Interviewer: The target is a carrier domain-containing protein from Actinomycetes.

Target sequence: MTEASWPERFEAVLRSLIPLLPADEPLAPDLKLQQAGLDSLATVNLLIELEDTFDITFPDEMLKASTVSTPAALWATLDGLIALSGDRSGRG

Starting minibinder: SPAARARRELKIMLVLLKSFIEVTNSPDTIKKLLKDAVFFKRDLANETVDKRMKRLIERVLKRMEDLADKYAGGIVSKNEAIESIAEMIKMV

Computed backbone of the complex, before any changes:
């Protein structure tokens, strides 16, 4: 069984904001999120919920259409921020 | 804090809106994006109890409503809309 390249809590947040996605289908890494029903308002809510869930803050320069275009693109950005957050909190 | 969260939501919405407008050539898409932004800001203002933050949101909302009307009326171009949103980002 192939596992997703992102944590379940990432997928849960994303699916909560795209109600038209079939619950029993895999979330494709290249799914075009806007075409799948993630409107601009839901995108804002998605990013806020991800910031809360993973305890990170998206820098303004990462708040772009390309970042929120697919699950893979969004996870890649978020994963990089999580790694930086751990380094930053670990040293003063 | 609820005020910090509201400010963050407003910032994310403005920055993403600018990026979504930048990447489209569709006037109808731009009209929809601007209309959706107005509804988002109205809901945010209504939910915000902090008086200073509510005033900030309402000031940005007024400018967004004016921009949406002017764009739909053909008074402002895509580039002028992007510039107006960039000025709103500076307010936040």
């Amino acid at each position: 069984m192939t596992e997703a390249s992102w944590p379940e809590r990432f997928e849960a947040v994303l699916r909560s904001l795209i109600p038209l996605l079939p619950a029993d289908e895999p979330l494709a890494p290249d799914l075009k999120l806007q075409q799948a029903g993630l409107d601009s308002l839901a995108t804002v809510n998605l990013l806020i919920e991800l910031e809360d869930t993973f305890d990170i803050t998206f820098p303004d320069e990462m708040l772009k259409a390309s970042t929120v275009s697919t699950p893979a693109a969004l996870w890649a950005t978020l994963d990089g921020l999580i790694a930086l957050s751990g380094d930053r909190s670990g040293r003063g | 804090s609820p005020a910090a969260r509201a400010r963050r939501e407003l910032k994310i919405m403005l920055v993403l809106l600018k990026s979504f407008i930048e990447v489209t050539n569709s006037p109808d898409t731009i009209k929809k994006l601007l209309k959706d932004a107005v509804f988002f800001k109205r809901d945010l203002a209504n939910e915000t109890v902090d008086k200073r933050m509510k005033r900030l949101i309402e000031r940005v909302l007024k400018r967004m409503e004016d921009l949406a009307d002017k764009y739909a009326g053909g008074i402002v171009s895509k580039n002028e809309a992007i510039e107006s949103i960039a000025e709103m980002i500076k307010m936040v």

All structures and binding effects here are computed, not measured.

What happens when the binder changes valine 23 to alanine and aspartate 36 to serine?

Designer: Predicted affinity decreases. On the binder's first helix, Ala23 only grazes target Ala65, which valine rested against. On the second, Ser36 still meets target Leu41. Lost nonpolar contact may explain the drop, though neither change is isolated.

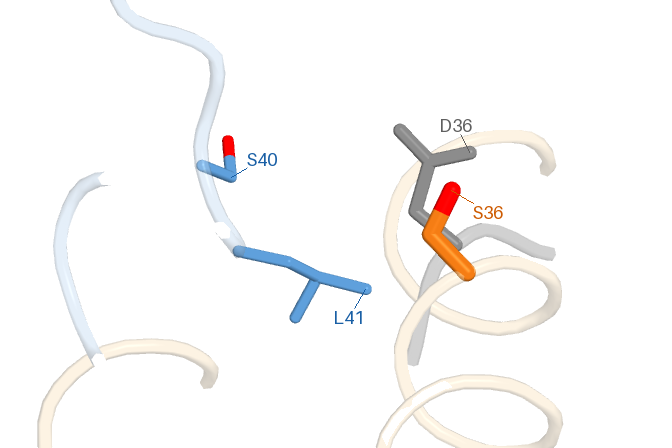
Aspartate 36 to serine near target Ser40 and Leu41, with the old side chain gray, the new orange and target residues blue. Only one of the repeated predictions is pictured each time, with dashes for its possible hydrogen bonds; the discussion ignores those that don't recur across predictions.

Interviewer: What about arginine 8 to glutamate with aspartate 36 to tyrosine?

Designer: Computed binding goes down sharply. Binder Arg8, on the first helix, forms salt bridges with target Glu51 and Asp60, touches Ile48 and hydrogen-bonds to the Phe58 backbone. Glutamate could be repelled there, but this design cannot be placed reliably, so its contacts are unknown.

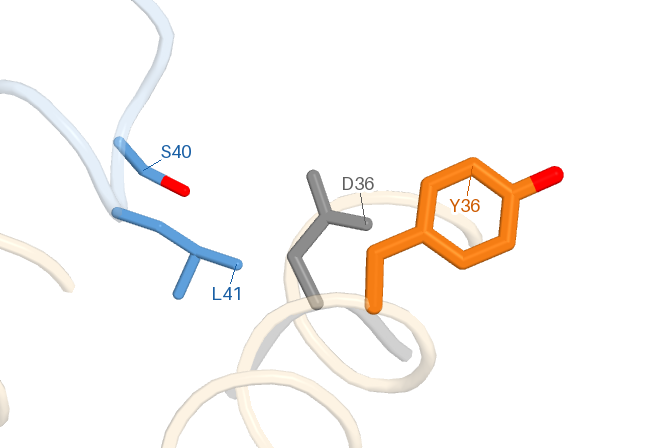
Aspartate 36 to tyrosine, overlaid on the earlier pose, near target Ser40 and Leu41.

Interviewer: And arginine 8 to tyrosine with valine 15 to glycine?

Designer: That ranks far lower. Tyr8 hydrogen-bonds to target Glu51 and the Phe58 backbone but cannot form salt bridges. Gly15 nearly loses valine's contact with target Leu63, and its flexibility may also loosen the first helix.

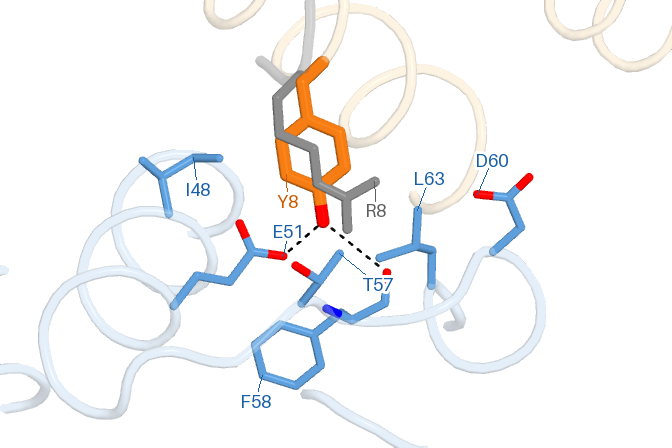
Arginine 8 to tyrosine beside target Glu51, Thr57, Phe58 and Asp60.

Interviewer: How about arginine 8 to serine and isoleucine 12 to valine?

Designer: The pair is expected to reduce affinity greatly. Ser8 offers only a hydrogen bond to target Glu51. Binder Ile12 sits in a hydrophobic patch of target Val44, Leu47, Ile48 and Leu63, and the shorter valine misses Val44. Both losses may contribute.

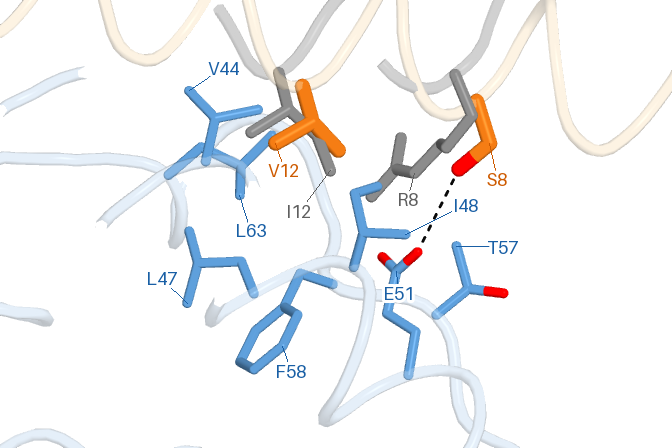
Isoleucine 12 to valine and arginine 8 to serine near target Val44, Ile48 and Glu51.

Interviewer: What follows from valine 15 to alanine and phenylalanine 20 to asparagine?

Designer: They are predicted to be tolerated, without displacing the current lead. Ala15 still reaches target Leu63. Asn20 gives up most of the ring's contact with target Ala65 and Val68, so that packing may be dispensable, or offset by a new salt bridge from binder Arg5 to target Glu49.

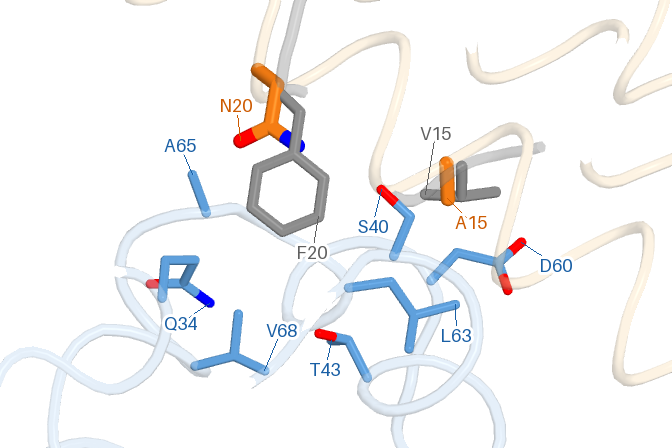
Phenylalanine 20 to asparagine and valine 15 to alanine near target Leu63, Ala65 and Val68.

Interviewer: And isoleucine 12 to leucine with phenylalanine 40 to valine?

Designer: This design ranks lower. Both Leu12 and the second helix's Val40 lose touch with target Val44 while keeping their other partners. Both remain hydrophobic, which suggests that shape matters too.

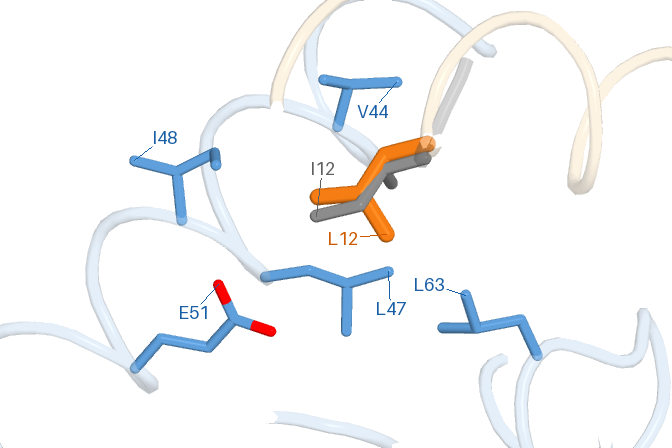
Isoleucine 12 to leucine among target Val44, Leu47, Ile48 and Leu63.

Interviewer: What about phenylalanine 39 to lysine and aspartate 50 to glycine?

Designer: Computed binding hardly moves, and neither is kept. Binder position 39 lies on the second helix and 50 in a loop, with no lasting target contact before or after.

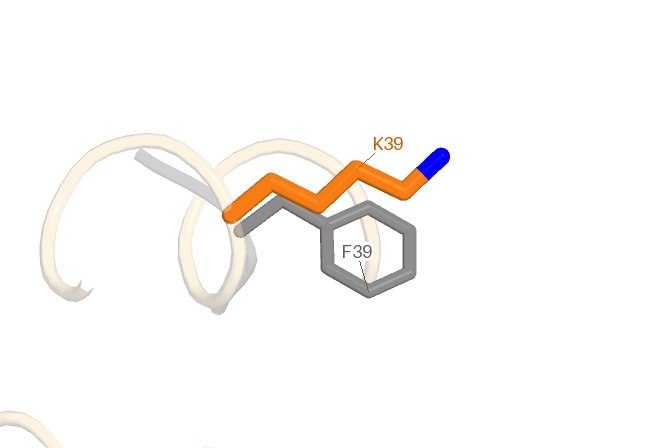
Phenylalanine 39 to lysine, with no target residue close enough to draw.

Interviewer: How do methionine 13 to serine and lysine 31 to arginine fare?

Designer: Predicted affinity increases, making this the current lead. Ser13 only brushes target Val44, where methionine packed, and position 31 on the second helix engages the target in neither form. Binder Arg8 also loses its bridge to target Asp60. The contacts do not explain the gain.

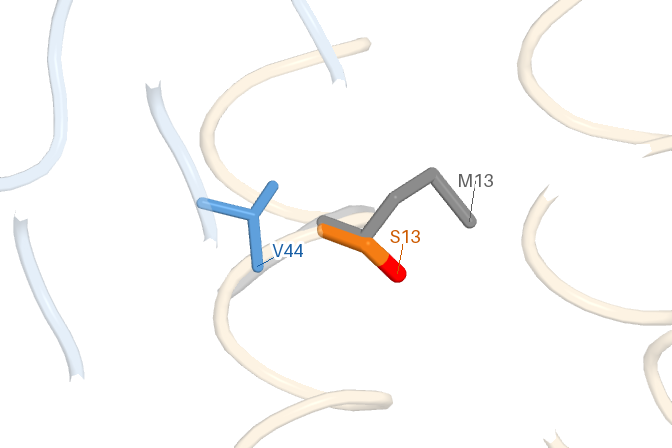
Methionine 13 to serine beside target Val44.

Interviewer: From there, what about isoleucine 12 to phenylalanine and phenylalanine 40 to arginine?

Designer: Together they are predicted to be damaging. Phe12 keeps the hydrophobic patch and reaches target Glu51, while Arg40 trades target Val44 for a salt bridge with Asp39. Binder Leu16 loses target Thr43, Val44 and Lys64, perhaps because the larger ring disturbs how the helix sits.

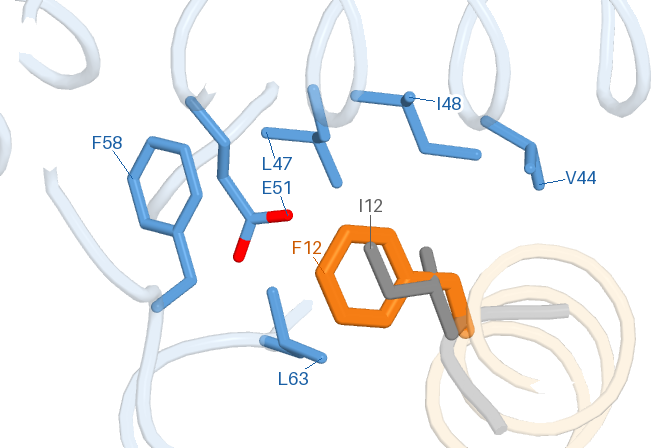
Isoleucine 12 to phenylalanine among target Val44, Leu47, Ile48 and Glu51.

Interviewer: And valine 15 to tyrosine with lysine 41 to threonine?

Designer: Computed binding goes up, and both join the current lead. Tyr15 retains valine's packing against target Asp60 and Leu63 and adds a hydrogen bond to Asp60. A ring with a hydroxyl plausibly suits this partly nonpolar, partly acidic spot. Binder position 41, on the second helix, has no stable contact either way, though it could contribute indirectly.

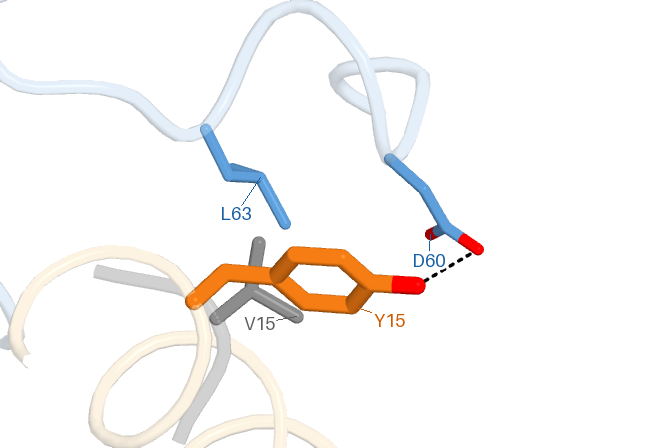
Valine 15 to tyrosine beside target Asp60 and Leu63.

Interviewer: What do isoleucine 12 to aspartate and leucine 33 to asparagine do?

Designer: Predicted affinity decreases steeply. Of the target's hydrophobic patch, Asp12 retains only Leu63, and it brings a negative charge near target Glu51, probably causing repulsion. Binder Tyr15 also loses its hydrogen bond. Asn33 gains one to target Ser40, which leucine only skimmed, but apparently cannot compensate.

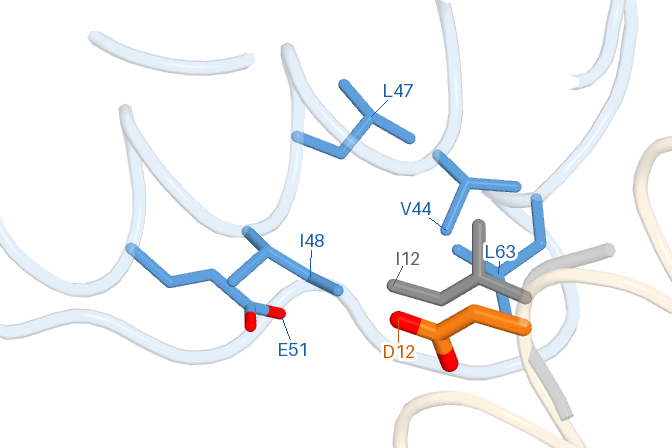
Isoleucine 12 to aspartate near target Leu47, Ile48, Glu51 and Leu63.

Interviewer: How about glutamate 9 to asparagine and lysine 11 to leucine?

Designer: The design ranks about level, so the current lead stays. Asn9 keeps target Ile48 but releases Val44, and Leu11 drops a faint contact with target Asp60. Binder Ile12 loses some packing while Arg8 regains its bridge to target Asp60, so the shifts may cancel.

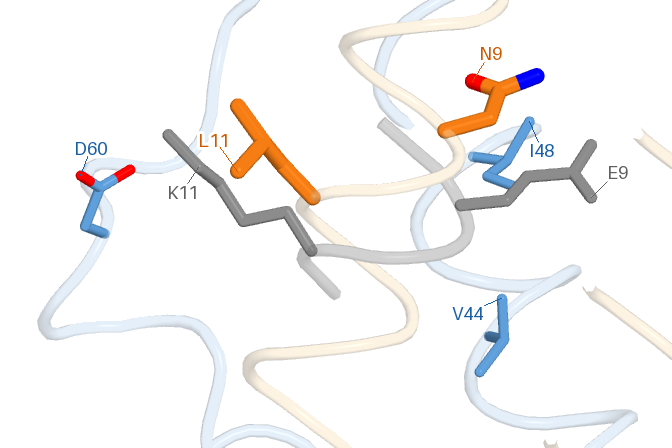
Glutamate 9 to asparagine and lysine 11 to leucine near target Val44, Ile48 and Asp60.

Interviewer: And arginine 8 to histidine with tyrosine 15 to leucine?

Designer: Predicted affinity is about unchanged, and neither carries forward. His8 replaces the salt bridge to target Glu51 with a hydrogen bond and loses Ile48 and Phe58. Leu15 lies against target Asp60 and Leu63 without hydrogen bonding, and binder Ile12 sheds much of its packing. New contacts from binder Ser13, Leu16 and Phe20 may compensate, but the explanation is uncertain.

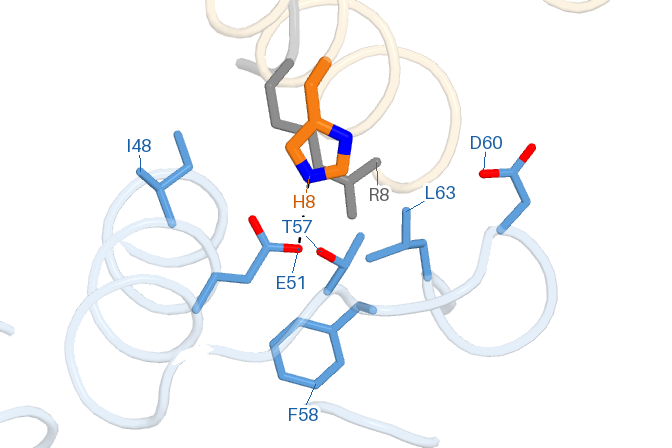
Arginine 8 to histidine beside target Ile48, Glu51 and Phe58.

Interviewer: What happens with serine 19 to methionine and phenylalanine 20 to leucine?

Designer: They are predicted to be very damaging. Met19 touches target Ala65 but loses serine's hydrogen bond to that backbone and its contact with Lys64. Leu20 leaves target Gln34, Ala65 and Val68, scarcely reaching Ser40. Since asparagine at 20 is tolerated in an earlier pair, position 19 is the likelier cause.

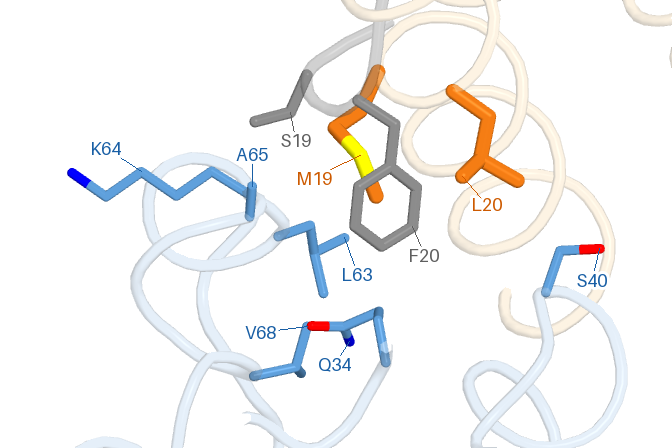
Serine 19 to methionine and phenylalanine 20 to leucine near target Lys64, Ala65 and Val68.

Interviewer: What about serine 13 to methionine and threonine 41 to histidine?

Designer: Computed binding holds roughly steady, and the current lead stands. Met13 restores packing against target Val44, while binder position 41 still has no regular partner. This cautions against crediting serine alone for the earlier gain.

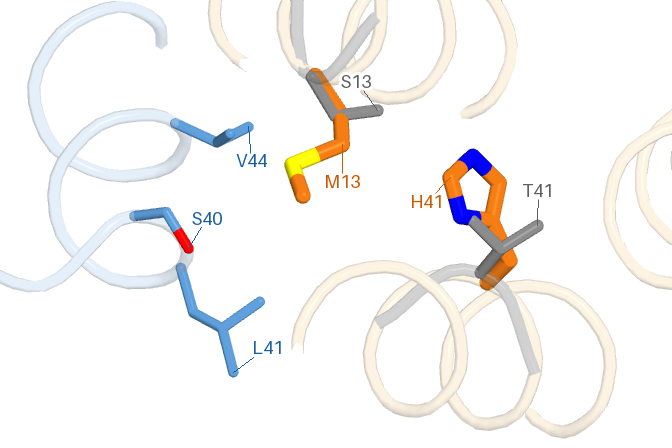
Serine 13 to methionine and threonine 41 to histidine, with target Ser40, Leu41 and Val44.

Interviewer: And lysine 11 to tyrosine with serine 19 to tyrosine?

Designer: That is expected to reduce affinity substantially. Tyr11 turns a faint contact with target Asp60 into a hydrogen bond and also meets Leu63. Tyr19 keeps target Lys64 but loses the Ala65 backbone bond, again suggesting that a small polar side chain fits here.

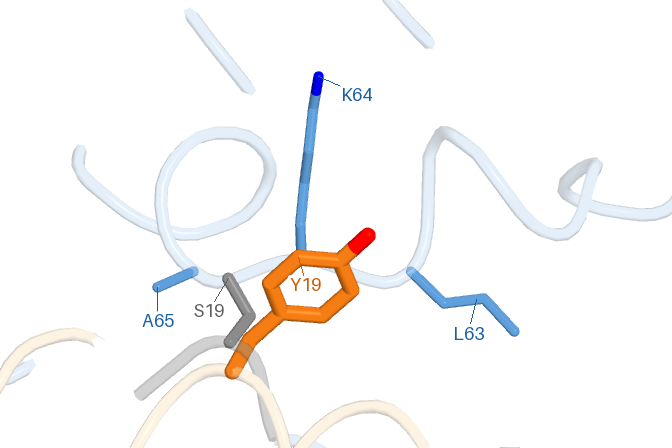
Serine 19 to tyrosine beside target Leu63, Lys64 and Ala65.

Interviewer: Which design is best overall?

Designer: The current lead, which ranks higher than the start and has a confidently predicted interface. It carries methionine 13 to serine, valine 15 to tyrosine, lysine 31 to arginine and lysine 41 to threonine.

Final sequence: SPAARARRELKISLYLLKSFIEVTNSPDTIRKLLKDAVFFTRDLANETVDKRMKRLIERVLKRMEDLADKYAGGIVSKNEAIESIAEMIKMV

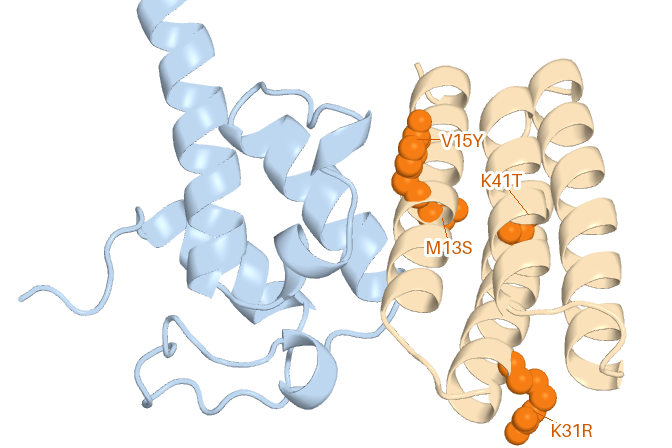
The final complex, with the target pale blue, the binder pale orange and changed side chains as orange spheres.

Interviewer: What does this target want from a binder?

Designer: The predictions favor a first helix with Ile12 in the target's hydrophobic patch, Leu16 alongside, Tyr15 spanning target Asp60 and Leu63, and a small Ser19 bonding to the target's Ala65 backbone. Binder Arg5 and Arg8 pair with target Asp52 and Glu51, although histidine at 8 is tolerated in one combination. Nonpolar Val23 and Phe40 on the binder complete the packing, while Phe20 appears more negotiable.

Because the changes come in pairs, individual preferences are inferences. Still, the predictions disfavor acidic residues at binder positions 8 and 12, reshaping Ile12, glycine at 15, bulk at 19 and replacing Phe40.